# Side-chain packing between a minibinder and a CENP-V/GFA domain

The target was a CENP-V/GFA domain-containing protein from Pseudomonadota: MSRSGGCLCGKVRYEAKADPMMTGVCHCKNCQKQAGSAFSTLAAFQKADLSFSGEMSLYEDSDTDTGNTVKRFFCGTCGSPLYSQVPAQPDMAYLKTGTLDDTEGFVAMFHCWSSTKQDWVELNPDVPAFEQNPPG

The starting design was a 73-residue minibinder: GRKHTPKEQYKAAKEAILLWMEIMKDERKEAEERAAAGDPEGIELLAKLNDPNYNQAAFINFMAAFMKWYREQ

Folding the sequences together gives this model.
């Protein structure tokens, strides 16, 4: 995977100064709607490791399954979702890996919210799947 | 470190998750025992272990450290 990426129209660009902390797939319904897809592919970063150029639009998603508000950043020109931030987890950012310049080598370390996964989606049985978020 | 196949990375991630769950089980047991004894540090730790946002951030930090070590092998 590259450390750089951006939106479809090129107005928003980003670079990470470190590798992702974790990569995974979220099947929650809000992620499905926001991604326009059966699921969302994510890479978790320390927020301080990401640099953005260009203006993003923000949707504050307060009606989530966890009860957390999720700040969903996207390009207001082309609609590409770029990353999400949970204010209750202030040091973390969740990048949409579909916006990377090179997605080769993406590995889902686990699946979240498999309880709302679309039925036709088959998961690799070697990959851990959690009904909601991973337990602590 | 060498390149790892997707299957090897899945196995490493599964091992990391299993280890995390054992660590959390042990820490929760200790926190419960200390809290039952009235230890303020145990009470505070148990409250953190019951906070889903703390647990999610801690899990991600653990996974990052484990997978960084793994890739260096």
């Amino acid at each position: 995977m590259s450390r750089s990426g951006g939106c479809l129209c090129g107005k928003v660009r980003y670079e990470a100064k470190a590798d992702p902390m974790m990569t995974g797939v979220c099947h929650c319904k809000n992620c499905q709607k926001q991604a326009g897809s059966a699921f969302s592919t994510l890479a978790a970063f320390q927020k301080a490791d990401l640099s953005f150029s260009g203006e993003m639009s923000l949707y504050e998603d307060s009606d989530t399954d966890t009860g957390n508000t999720v700040k969903r950043f996207f390009c207001g020109t082309c609609g590409s979702p770029l990353y999400s931030q949970v204010p209750a987890q202030p040091d973390m950012a969740y990048l949409k890996t579909g916006t990377l310049d090179d997605t080769e080598g993406f590995v889902a370390m686990f699946h979240c919210w498999s309880s709302t996964k679309q039925d036709w989606v088959e998961l690799n049985p070697d990959v851990p799947a959690f009904e909601q978020n991973p337990p602590g | 470190g060498r390149k790892h196949t997707p299957k090897e990375q899945y196995k490493a991630a599964k091992e990391a998750i299993l280890l995390w769950m054992e660590i959390m089980k042990d820490e929760r047991k200790e926190a419960e025992e200390r809290a039952a004894a009235g230890d303020p540090e145990g009470i505070e730790l148990l409250a953190k272990l019951n906070d889903p946002n703390y647990n999610q951030a801690a899990f991600i930090n653990f996974m990052a450290a484990f997978m960084k070590w793994y890739r260096e092998q």

Binder helix 1 lay along target loops carrying V107, M109, P128 and F130. Helix 3 crossed the target's strand residues M21, M22, M92 and Y94 and reached its loops at Q89, F110 and P134.

All structures were predicted, and every reported effect was computed from the modelled interface rather than measured. Each design was built from, and compared with, the best one so far, called the reference.

## The methionine patch and its neighboring loops

In design 1, M63F appeared beneficial to predicted binding. On helix 3, M63 had only grazed target M21 and M109, whereas phenylalanine packed against target M22, M109 and F110. The rigid ring probably filled this hydrophobic patch more fully, and it was carried forward.

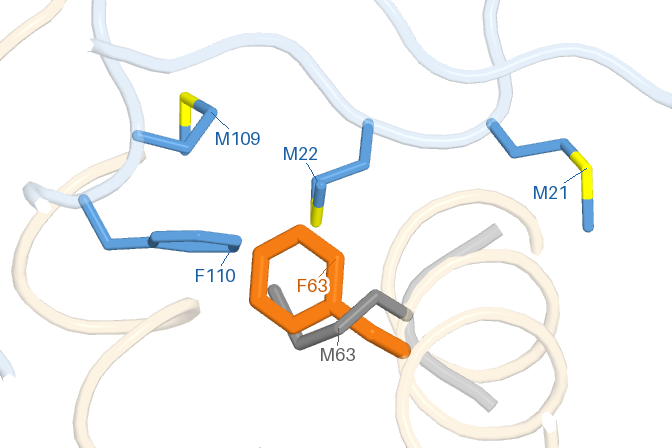
M63F beside target M21, M22, M109 and F110, with the old side chain gray, the new one orange and target residues blue. The close-ups each come from a single predicted structure, whose polar contacts are dashed; some don't hold up in repeat predictions, and the text doesn't count them.

Once K7E/K14A was introduced in design 2, the binder became weaker in the prediction. On helix 1, K7 had brushed target D126, while K14 had hydrogen-bonded to that residue's backbone and lain against target D126 and P128. Only a faint contact between A14 and target P128 remained. Removing two positive charges and adding a negative one near an aspartate may have been costly.

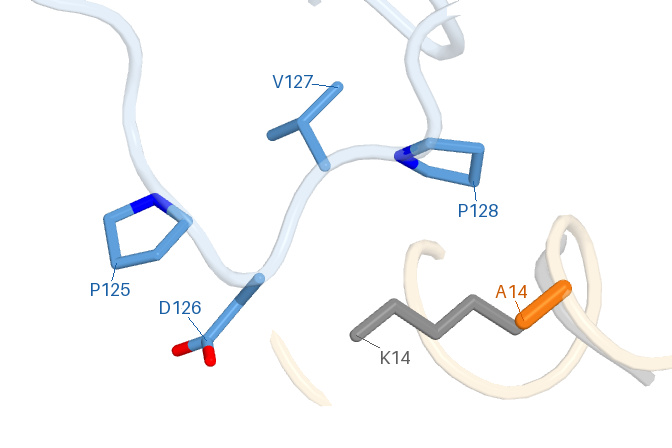
K14A beside target P125, D126, V127 and P128.

In design 3, the M21L/Q56V variant, the modelled bond with the target was stronger than in the reference. Binder M21 on helix 1 had lacked a steady partner, but leucine reached target P135. On helix 3, valine replaced a hydrogen bond to target Q89 with packing against it. Either nonpolar contact could have helped, and both mutations were kept.

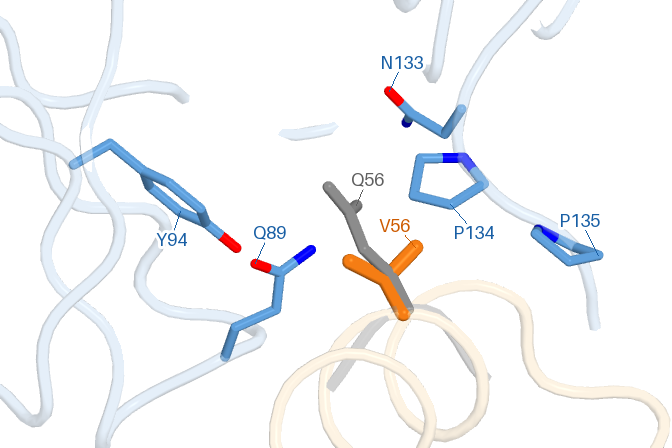
Q56V beside target Q89, Y94 and N133.

## The face of helix 3

Under A57Y/F59W, in design 4, predicted affinity moved sharply downward. Binder A57 had sat just within reach of target M92, and F59 had rested on target F110, P134 and P135. The variant could not be placed reliably on the target, so crowding by the two larger rings was only a possible explanation.

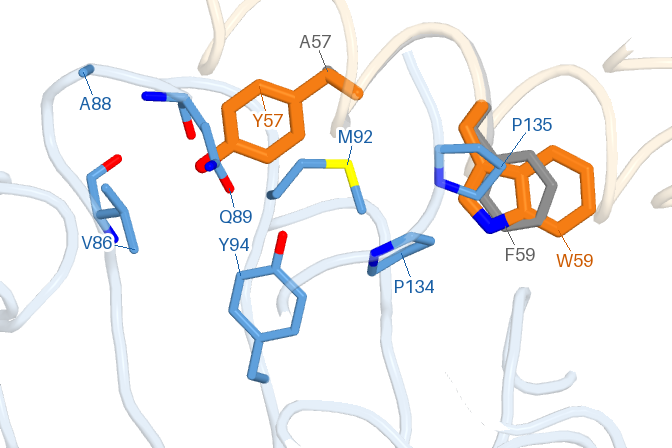
A57Y/F59W laid onto the reference pose, near target Q89, M92, Y94 and P134.

Taken as a pair, V56K/A64R in design 5 appeared to disfavor predicted binding strongly. Binder V56 had packed against target Q89, and A64 against target M21. No dependable binding geometry emerged for the variant. Long, charged side chains were plausibly hard to accommodate on this largely nonpolar face.

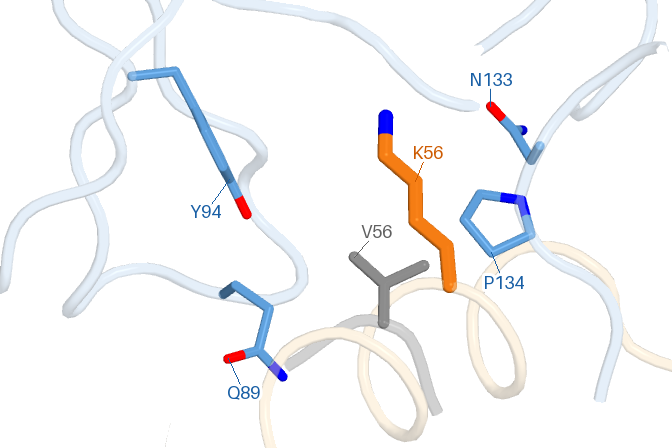
V56K near target Q89, Y94, N133 and P134.

## The V107 loop and the proline-rich tail

Grafting Y10R/M24Y onto the reference in design 6 improved its predicted grip on the target. On helix 1, arginine kept the tyrosine's contacts with target V107 and V127 but not D126. Y24 reached target P135, where M24 had made no steady contact. Aromatic rings pack well on proline, although the two mutations' contributions were not separated. Both were carried forward, despite the loss of hydrogen bonds from binder K14 and N53.

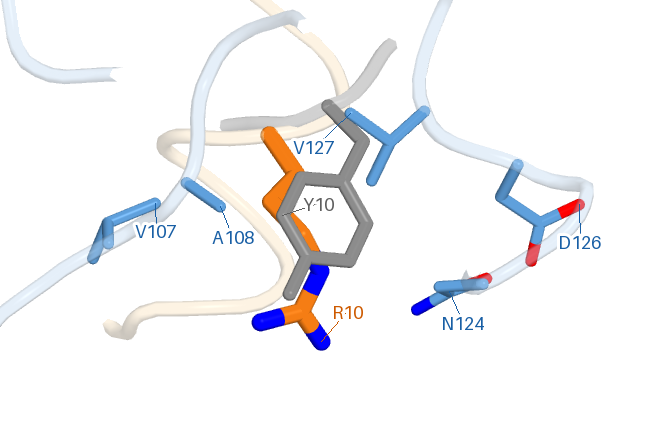
Y10R beside target V107, D126 and V127.

In design 7, R10L appeared highly detrimental to computed binding. Leucine held target V127 but lost V107, and binder Q9, W20 and M67 also lost contacts. Because this mutation came alone, it showed that position 10 mattered, perhaps by securing helix 1 against the target's V107 loop.

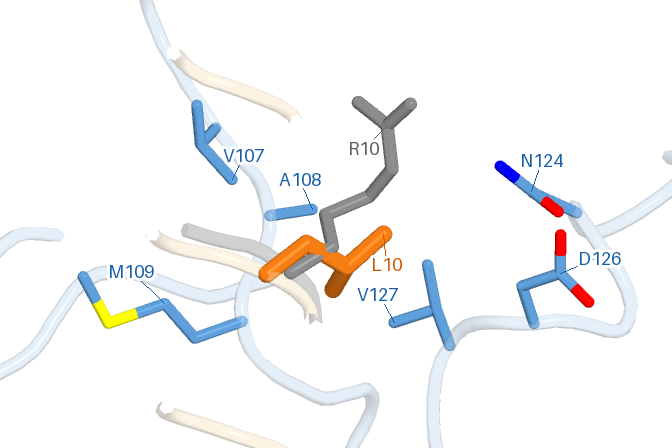
R10L beside target V107, M109 and V127.

With L21F/F59W introduced in design 8, the binder was predicted to become much weaker. F21 kept target P135 and added F130, but W59 lost target F110 and F130, retaining only P134. Both designs containing F59W had thus fared very poorly, suggesting that the larger indole did not fit where phenylalanine did.

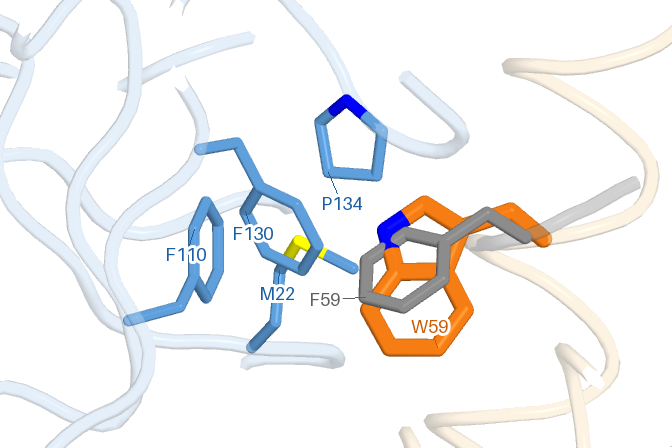
F59W beside target M22, F110, F130 and P134.

In design 9, the R10A/F63Y variant, the computed association was weaker than in the reference. Alanine gave up target V107 and V127 and only skimmed M109. Y63 kept target M22 and M109 but exchanged F110 for M21. The shortened side chain, a hydroxyl in a nonpolar patch, or both could have been responsible.

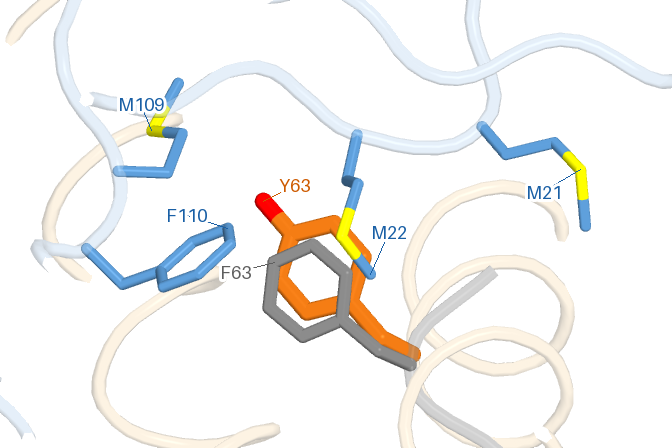
F63Y beside target M21, M22, M109 and F110.

Under R10I/W20Y, in design 10, expected affinity hardly moved, and the reference stood. Isoleucine held target V107 and V127 and added D126. Further along helix 1, Y20 kept the tryptophan's contact with target P135 but lost P134. The contrast with leucine suggested that reaching target V107 mattered more at position 10 than carrying a charge.

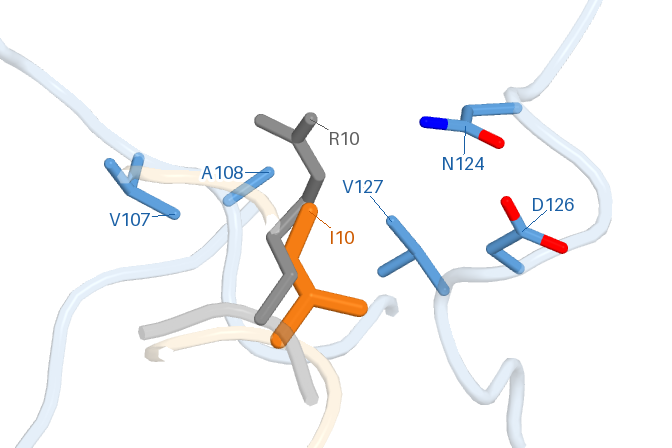
R10I beside target V107, D126 and V127.

Taken together, N55V/F59M in design 11 appeared to disfavor modelled binding greatly. Binder N55 had lain against target P135, and F59 among target F110, F130 and P134. The variant's placement was too uncertain to assign new contacts. A flexible methionine may have been a poor substitute for the ring, though N55V could also have contributed.

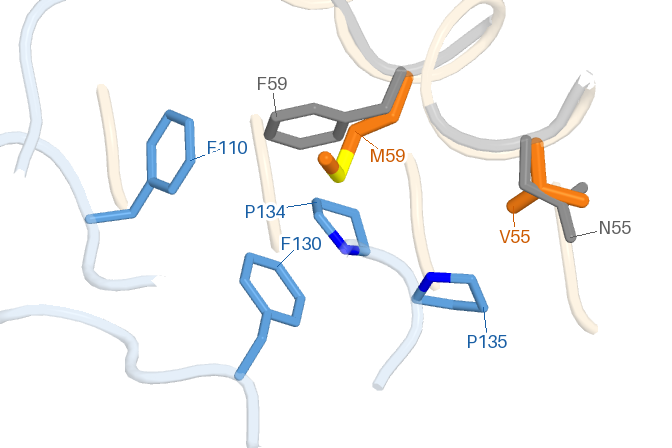
N55V/F59M laid onto the reference pose, near target F110, F130, P134 and P135.

Grafting A13L/Y24W onto the reference in design 12 greatly loosened its predicted grip. Both helix 1 positions kept their partners, target M109 for L13 and target P135 for W24. However, binder R10 lost target V107, and binder I17 and F63 both lost target F110. The added bulk may have propped neighboring side chains away from the surface.

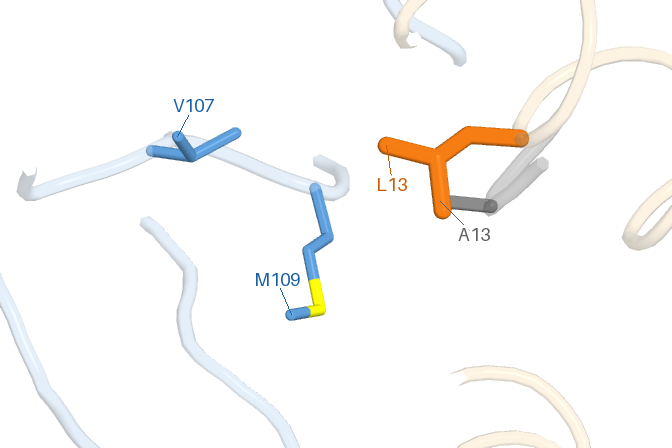
A13L beside target V107 and M109.

In design 13, R10I/K68A appeared inconsequential for predicted binding and was not kept. I10 again touched target V107, D126 and V127, while neither lysine nor alanine at binder position 68 had a steady partner. This supported isoleucine as a workable alternative to arginine.

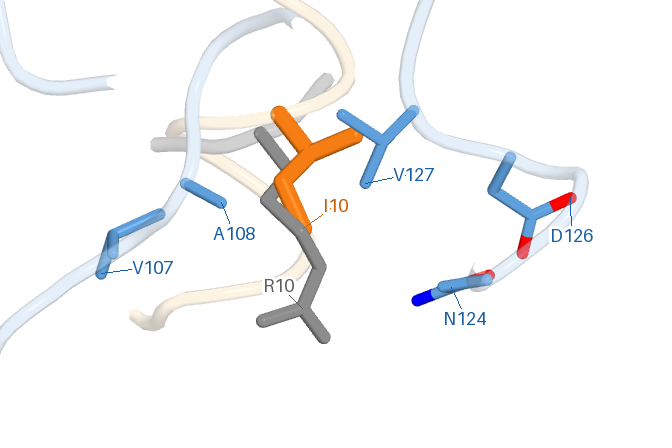
R10I among target V107, A108, N124, D126 and V127.

## The strand surface and the edges of the tail

Once I17T/A64I was introduced in design 14, the binder became neither tighter nor weaker in the model. T17 kept target P128 and traded F110 for F130, while I64 kept target M21 and added M92. The salt bridge from binder R71 to target D19 disappeared. Gains and losses may have balanced, and the reference remained.

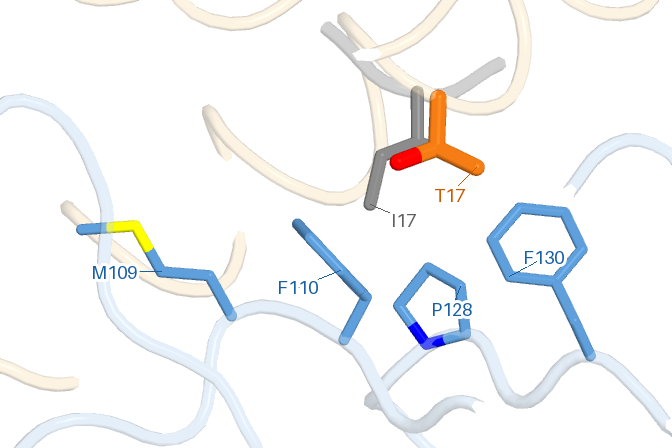
I17T beside target F110, P128 and F130.

In design 15, the L21V variant, the predicted bond with the target was weaker than in the reference. Leucine had reached target P135, but valine, one carbon shorter, found no steady partner. Binder position 21 therefore seemed to benefit from a side chain that could settle against the target's tail.

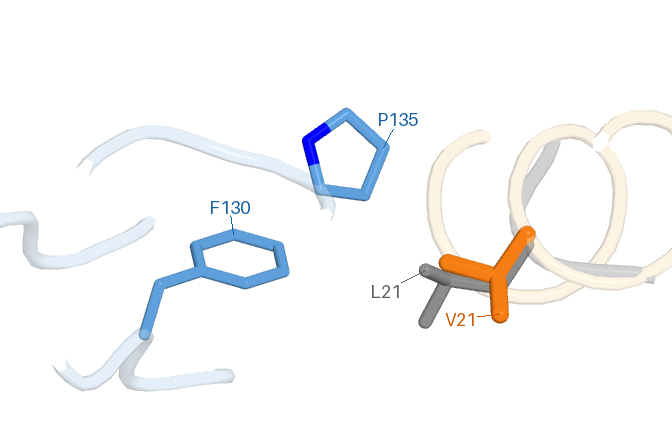
L21V near target F130 and P135.

Under K14H/F59Y, in design 16, computed affinity moved steeply downward. Histidine kept the lysine's contact with target P128. Y59 held target P134 and gained M22 but, like tryptophan before it, lost target F110 and F130. Binder W20 also came away from target P134 and P135. The added hydroxyl may have been unwelcome in this nonpolar pocket, although a contribution from K14H could not be excluded.

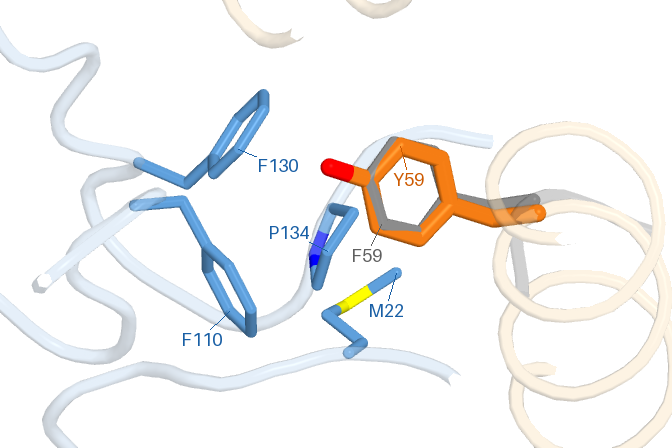
F59Y beside target M22, F110, F130 and P134.

Taken jointly, N55G/A57L in design 17 appeared to disfavor predicted binding. Alanine had scarcely met target Q89, whereas leucine packed against both Q89 and M92. Glycine, however, lost the asparagine's contact with target P135 and may have destabilized helix 3. Binder W20 also lost target P134, and the salt bridge from binder R71 broke.

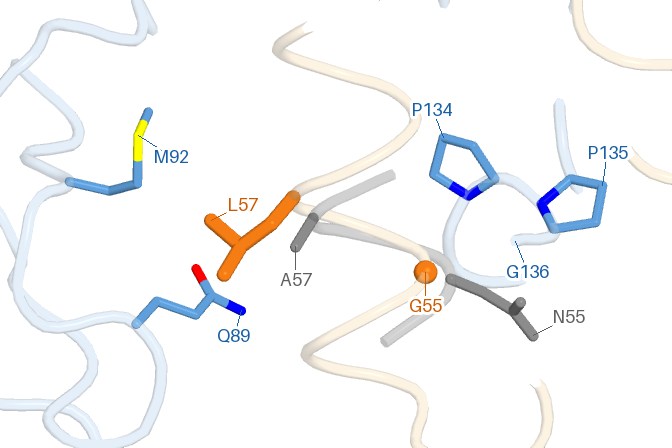
N55G/A57L beside target Q89, M92 and P135.

Grafting I60V/F63M onto the reference in design 18 improved its modelled grip, and both mutations were kept. I60 had lain on target M92 and Y94, whereas V60 contacted target M21, M22 and M92. The restored M63 met the methionine patch only lightly, and binder R71 traded its salt bridge for packing on target D19 and a hydrogen bond to the backbone of target P20.

Phenylalanine had outperformed methionine in design 1, when position 60 was isoleucine. The smaller pair may have let helix 3 seat differently, or valine may have outweighed the loss of the ring.

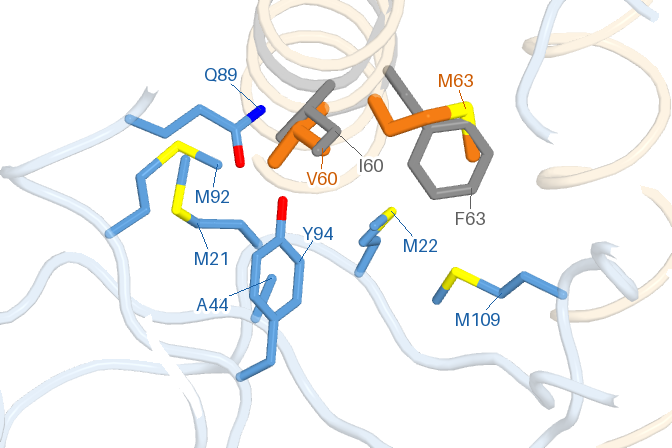
I60V/F63M beside target M21, M22, M92, Y94 and M109.

In design 19, I17L/V60A appeared detrimental to predicted binding. L17 kept target P128 and added F130, and A60 had the same three partners as valine, so these contacts did not explain the decline. Elsewhere, binder F59 lost target F130 and binder R71 lost its hydrogen bond to target P20, possibly reflecting a shift of helix 3.

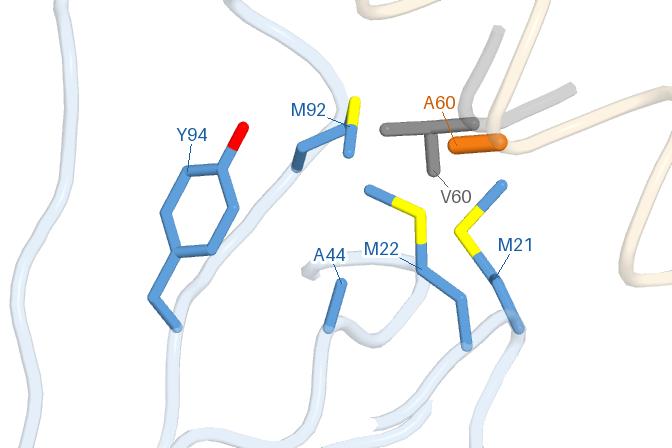
V60A beside target M21, M22 and M92.

## The whole interface

Design 18 was the best overall, and its predicted binding was far better than that of the start. It carried Y10R/M21L/M24Y/Q56V/I60V, with position 63 back at methionine, and its interface was modelled with confidence.

Its sequence was: GRKHTPKEQRKAAKEAILLWLEIYKDERKEAEERAAAGDPEGIELLAKLNDPNYNVAAFVNFMAAFMKWYREQ

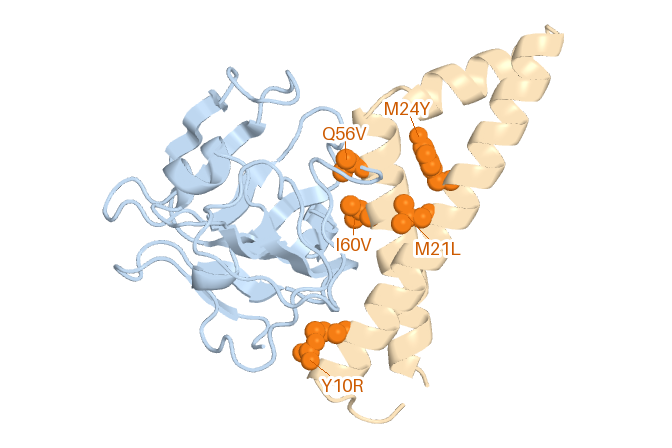
The final complex, with the target pale blue, the binder pale orange and side chains that differ from the start as orange spheres.

The predictions favored a largely nonpolar face with closely fitted side chains. On helix 3, they favored phenylalanine at 59, set among target M22, F110, F130 and P134. Valine suited 56 when introduced with L21, and suited 60 when paired with M63. Binder N53, A64 and R71 supplied hydrogen bonds around this core.

On helix 1, the predictions favored arginine or isoleucine at 10 to reach target V107. They also favored retaining A13 against target M109 and K14 against target P128, with binder W20, L21 and Y24 gathered around target P135.

The clearest things to avoid were leucine at binder position 10 and valine at 21, each tested alone. Paired mutations also argued against replacing F59, enlarging 13 and 24 together, placing long charged residues at 56 and 64, and stripping the lysines near target D126. An extra contact at one position was often accompanied by losses at others, so the predictions rewarded the fit of the whole face more than side-chain size.